# Binder substitutions against a PRC-barrel domain-containing protein

The target is a PRC-barrel domain-containing protein, or possibly one domain of it.

Target sequence: MDERPQEITSLVGREVYTKNGVFVGEVEDLKLNLDVRSVTGLAVGSLNTELFEHEARQGQGVVVPYRWVRAVGDVILVADVVERVRDPDDEEEIVA

Starting minibinder sequence: PPAYVLFRQLREMHDRARERRRREPSAAVEARIAELRAVLEAIAEQLFGDGNSEERRRFLAPYQ

Predicted structure:
Amino acid sequence: MDERPQEITSLVGREVYTKNGVFVGEVEDLKLNLDVRSVTGLAVGSLNTELFEHEARQGQGVVVPYRWVRAVGDVILVADVVERVRDPDDEEEIVA
Amino acid sequence: PPAYVLFRQLREMHDRARERRRREPSAAVEARIAELRAVLEAIAEQLFGDGNSEERRRFLAPYQ
């Protein structure tokens, strides 16, 4: 069984940083919505434990909404809001 | 679902539509193939931009 689609082989493993240069993790997969022809998010694993201590300890990834992705290049840049998603009032779709 | 499941489904749908076109050409079949390609092109643009990058070409190659 092919676990990594040929279509995104070069993306899997790519490092994810915020625009402040804070490491987030590595891409593991995409989230898609085919009905609207969209990439909706990135599944990110190998997480920076300073940002996502609980998820990293559980061996879990997080999903970064694609609206927060700023650039896809040698590394992937995401909005700085990813550094602050642990606000008690904002426990939402960023956590897998 | 994992992206590999979705891409496998898209590949199968595209291949089935092309097989149908070979046996029973129609405007409806052409429209179906065009819709599938447009989905993949929209995703590729979001990931790699609209240029001629090698990543974009590799992504779209199965649907040519």

Every structure and every effect on binding described here is predicted by computation, not measured.

## Helix 2 and the surface around target Leu32 and Leu34

The I43L variant, in binder helix 2, is predicted to bind more weakly than the starting sequence, which remains the parent. Ile43 rests against target Leu32, whereas leucine meets target Ser38 instead. Moving the side chain's branch point apparently trades a hydrophobic partner for a less suitable polar one in this pose.

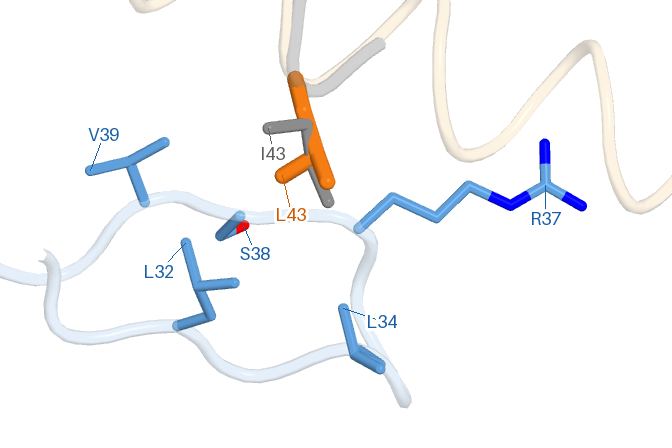
I43L, with the old side chain in gray, the new one in orange, and target residues including Leu32 and Ser38 in blue. Here and below, any dashes link polar atoms that lie close in one sampled model; the text follows the consensus of the predictions, so the two can differ.

With I43Q at the same position, predicted binding is far weaker. No reliable model of the complex emerges, but a polar amide is plausibly a poor replacement for the hydrocarbon that covers target Leu32.

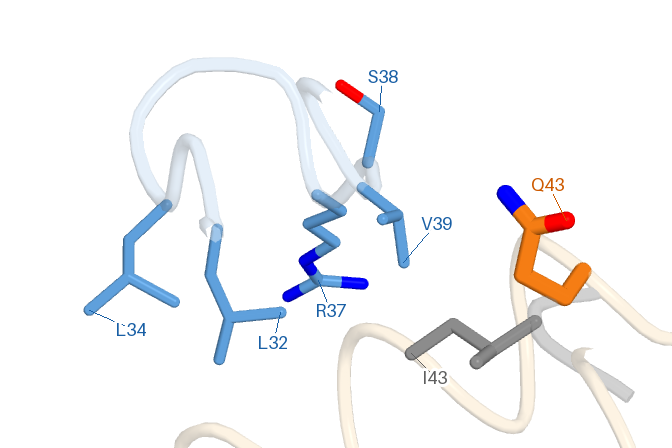
I43Q among target Leu32, Leu34, Arg37, Ser38 and Val39.

Combining L6I in the binder's strand with V39Y in helix 2 gives a variant expected to bind much more weakly. In the parent sequence, Leu6 touches target Leu32 and Leu34, and Val39 lies against target Arg37. The variant's placement is uncertain, and either altered branching or the bulky ring could be responsible.

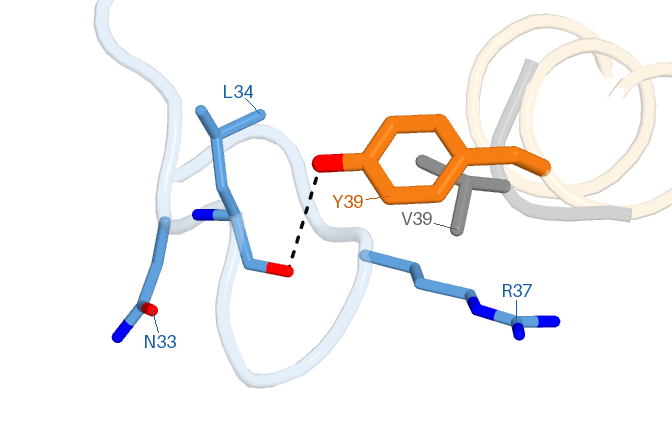
V39Y beside target Asn33, Leu34 and Arg37.

L10K, in helix 1, weakens computed binding greatly. Binder Leu10 makes a hydrophobic contact with target Leu34, while the lysine variant finds no dependable binding position. Bringing a charge onto this nonpolar surface is probably costly.

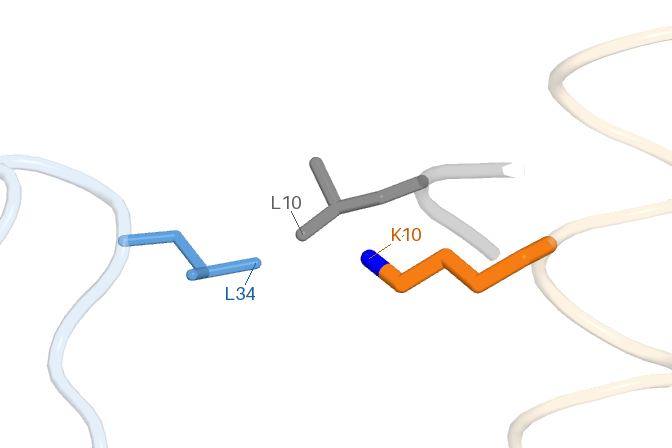
L10K, overlaid on the parent pose, with target Leu34.

## Contacts with the target's N-terminal segment

A variant carrying Y4E in the strand and F48V in helix 2 is predicted to bind far more weakly. Binder Tyr4 and Phe48 originally cover target Pro5 and Leu11, respectively. Removing both rings likely sacrifices nonpolar packing, although the new complex is too uncertain to inspect and neither substitution is isolated.

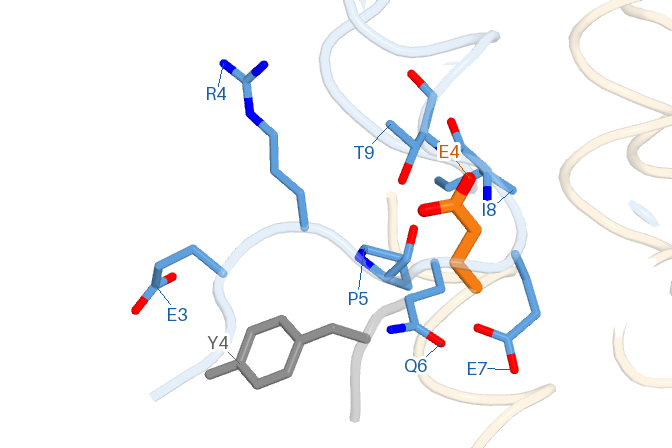
Y4E, overlaid on the parent pose, with target Glu3 through Thr9.

E55A, in helix 3, is modelled as binding more weakly. Binder Glu55 forms a hydrogen bond with target Ser10 and a salt bridge with target Arg14, and alanine can supply neither. Binder Arg11 also loses its salt bridge to target Glu7, and binder Ile43 leaves target Leu32, suggesting that the glutamate helps hold the wider interface in place.

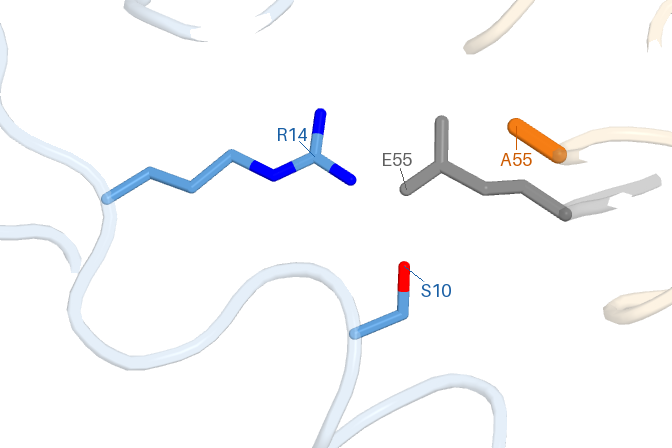
E55A with target Ser10 and Arg14.

## Helices 2 and 3 and the binder's tail

Together, V39I in helix 2 and R56Y in helix 3 are predicted to make the design bind far more tightly, and this variant becomes the parent sequence. Ile39 lies against target Arg37 as valine does, and neither residue at position 56 holds a lasting target contact. These local contacts do not explain the gain, and neither substitution can be credited alone.

The binder does shift, however. Its Val5 gains a backbone-to-backbone hydrogen bond with target Leu32 and packs against target Leu34, while its Leu6 moves from target Leu32 to Asp29. Binder Ala3 gives up its backbone hydrogen bond to target Asp29, and binder Phe7 leaves target Glu7. The new pairing between strands may underlie the improvement.

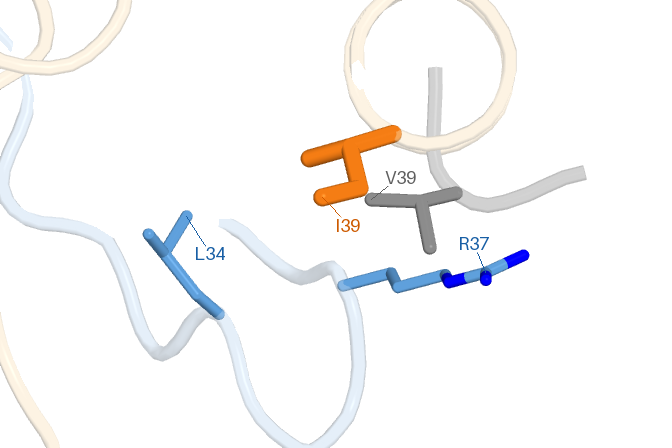
V39I with target Leu34 and Arg37.

Pairing I43L with L47K in helix 2 makes expected binding much weaker. The parent's Ile43 contacts target Leu32 and Val39, and its Leu47 sits among target Leu11, Val39 and Tyr66. The variant cannot be placed reliably. Burying lysine in that hydrophobic cluster is a plausible cause, though the pair does not separate the two effects.

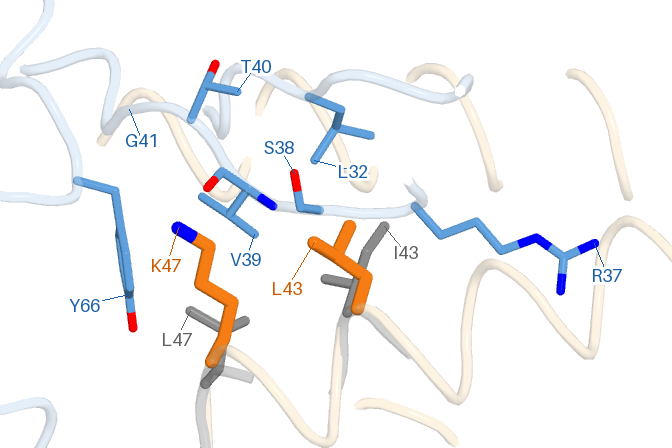
I43L and L47K, overlaid on the parent pose, near target Leu32, Val39 and Tyr66.

The P62Q variant, in the binder's C-terminal loop, is computed to bind far more weakly. Pro62 has no persistent target partner, so contacts do not explain why the complex becomes ill-defined. Proline's rigidity may help organize the tail.

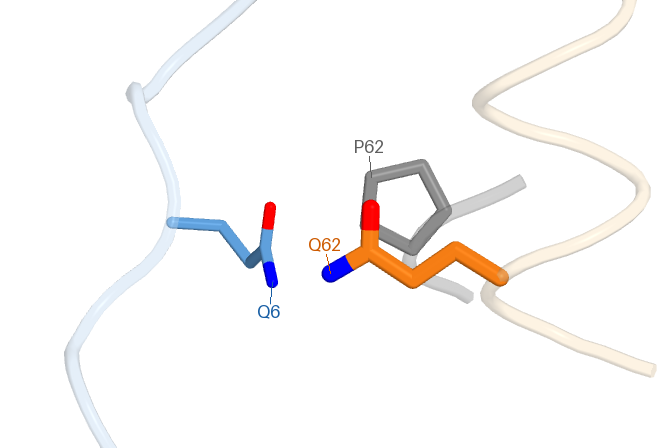
P62Q, overlaid on the parent pose, with target Gln6.

For A42Y with Q46D, both in helix 2, the prediction is much weaker binding. Binder Ala42 only grazes target Arg37, but binder Gln46 fits against target Ser38, Val39 and Tyr66 and hydrogen-bonds to the backbone of that valine. No trustworthy pose remains. Aspartate may be too short to do the same and lacks an amide donor, or tyrosine may crowd the interface.

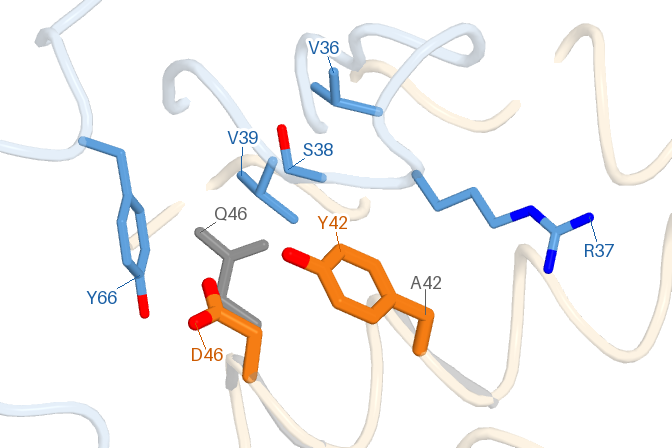
Q46D and A42Y, overlaid on the parent pose, near target Arg37, Ser38, Val39 and Tyr66.

## The binder strand and the faces of helix 2

With L6T in the strand, the binder is predicted to bind more tightly, and the substitution joins the parent sequence. Threonine touches target Asp29 just as leucine does, and its small polar side chain probably suits a charged neighbor better. The gain comes despite the loss of a salt bridge between binder Arg8 and that aspartate.

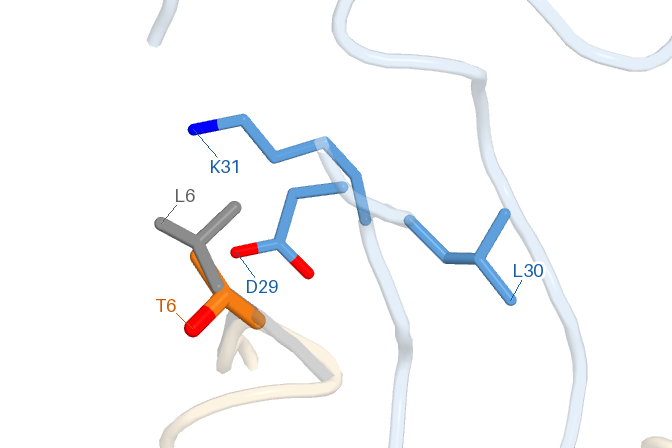
L6T with target Asp29, Leu30 and Lys31.

I43L, applied to this parent, leaves predicted binding about the same and is not carried forward. Leucine now keeps the contacts with target Leu32 and Val39 and adds target Ser38, while binder Arg8 regains its salt bridge to target Asp29. Leucine thus seems acceptable when the pose lets it reach target Leu32, which also points toward lysine as the problem in the earlier pairing with L47K.

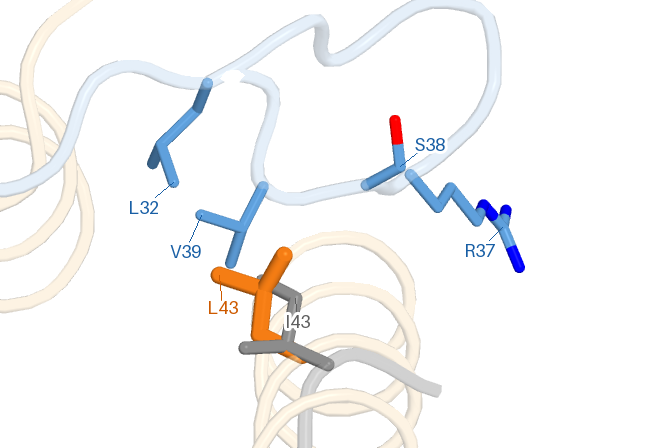
I43L with target Leu32, Arg37, Ser38 and Val39.

The strand substitution Y4R makes little difference to computed binding, so the parent keeps tyrosine. Tyr4 lies against target Asn33 and hydrogen-bonds to it, whereas arginine merely brushes target Leu32. The tyrosine's contacts appear dispensable in this pose.

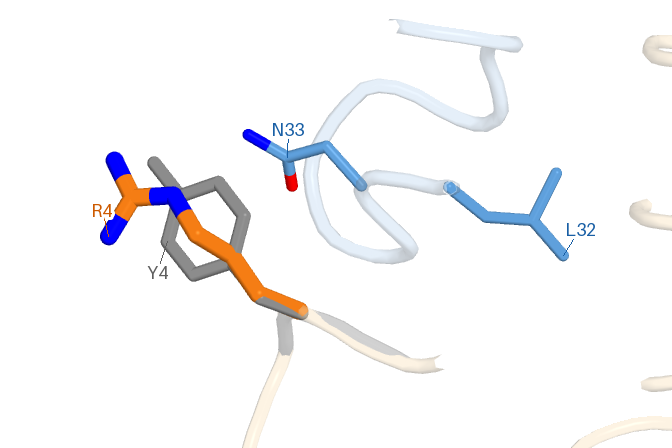
Y4R with target Leu32 and Asn33.

E41R in helix 2 and D50P in the following loop are together expected to leave binding essentially unchanged, and neither is kept. Neither position steadily engages the target before or after. The salt bridge from binder Arg8 to target Asp29 reappears, again without evident benefit.

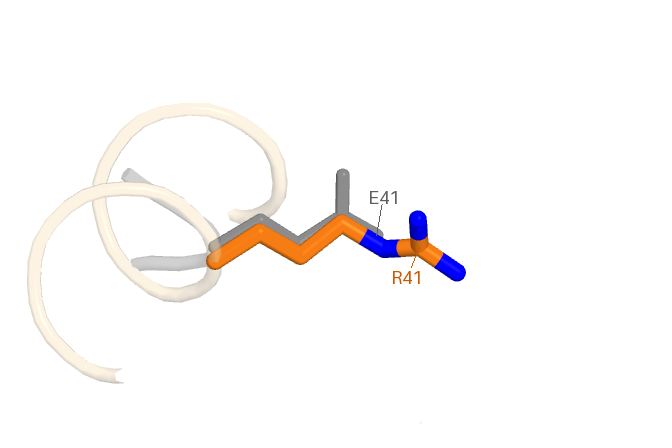
E41R, with no target residue near enough to draw.

## Helices 1 and 2 along the target strands

The variant with R8N in helix 1 and I39W in helix 2 is predicted to bind more weakly. Asn8 retains the backbone hydrogen bond to target Asp29 and adds packing and a side-chain hydrogen bond there, while Trp39 reaches target Leu34 as well as Arg37. Binder Thr6 gains a hydrogen bond to target Asp29, and binder Ala42 settles against target Arg37. However, binder Phe7 and Met13 lose their contacts with target Leu32 and Leu34, respectively, and that hydrophobic packing may outweigh the additions.

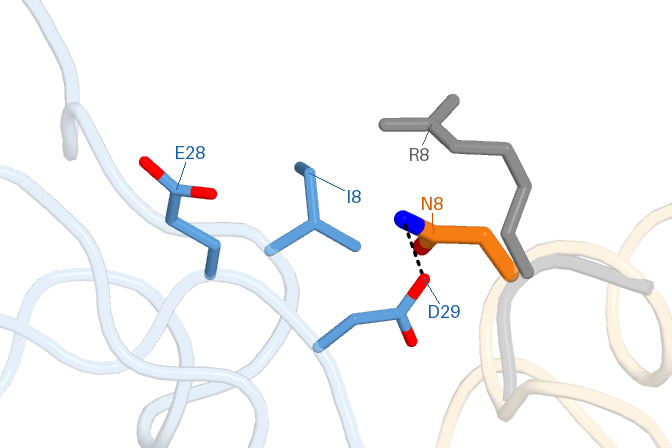
R8N with target Ile8, Glu28 and Asp29.

Introducing Y4M in the strand alongside I43K in helix 2 sharply weakens modelled binding. The parent's Tyr4 engages target Asn33 and its Ile43 covers target Leu32 and Val39, but the variant has no well-defined placement. Since position 4 tolerates arginine, the charge at position 43 is the likelier cause, though it is not tested alone.

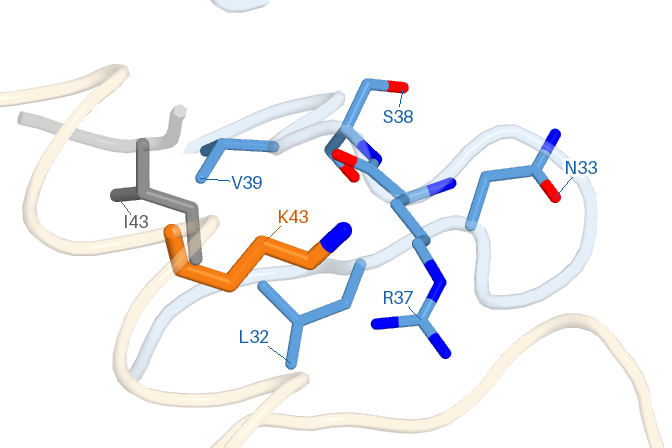
I43K near target Leu32, Ser38 and Val39.

M13E in helix 1 plus I43Q in helix 2 yields a variant predicted to bind far more weakly. Binder Met13 normally contacts target Leu34, and binder Ile43 contacts target Leu32 and Val39. The new arrangement is uncertain, but both substitutions would put polar groups against hydrophobic partners, consistent with the earlier result for I43Q alone.

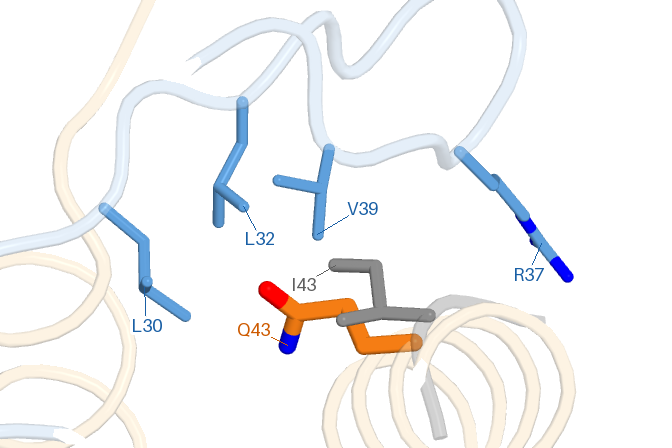
I43Q with target Leu30, Leu32, Arg37 and Val39.

## The whole interface

The best design by prediction carries L6T, V39I and R56Y, and is expected to bind far more tightly than the starting sequence.

Final sequence: PPAYVTFRQLREMHDRARERRRREPSAAVEARIAELRAILEAIAEQLFGDGNSEEYRRFLAPYQ

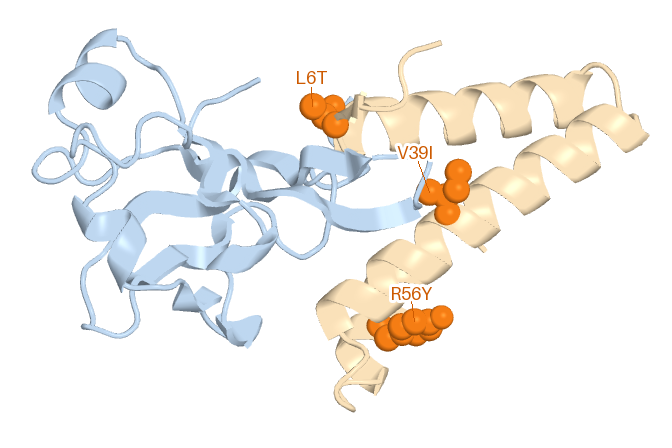
The final complex, with the target in pale blue, the binder in pale orange, and the side chains changed by L6T, V39I and R56Y as orange spheres.

The predictions favor a binder that pairs with the target's backbone and covers its hydrophobic side chains. Binder Ala3, Val5 and Phe7 form backbone hydrogen bonds with target Leu34, Leu32 and Leu30, respectively. Nonpolar binder residues Phe7, Leu10, Met13 and Ile43 cover those leucines, while binder Leu47 and Phe48 cover the patch formed by target Leu11, Val39, Tyr66 and Val72.

Around this core, the favored binder has a small polar threonine at position 6 beside target Asp29, glutamine at 46 reaching the backbone of target Val39, and glutamate at 55 facing target Arg14. It keeps Ile39 and Tyr56 as a pair and retains Pro62, although direct contacts do not account for their value. The predictions argue against charged or polar side chains in the core, especially at binder positions 10 and 43, and against gaining extra polar contacts at the expense of hydrophobic packing.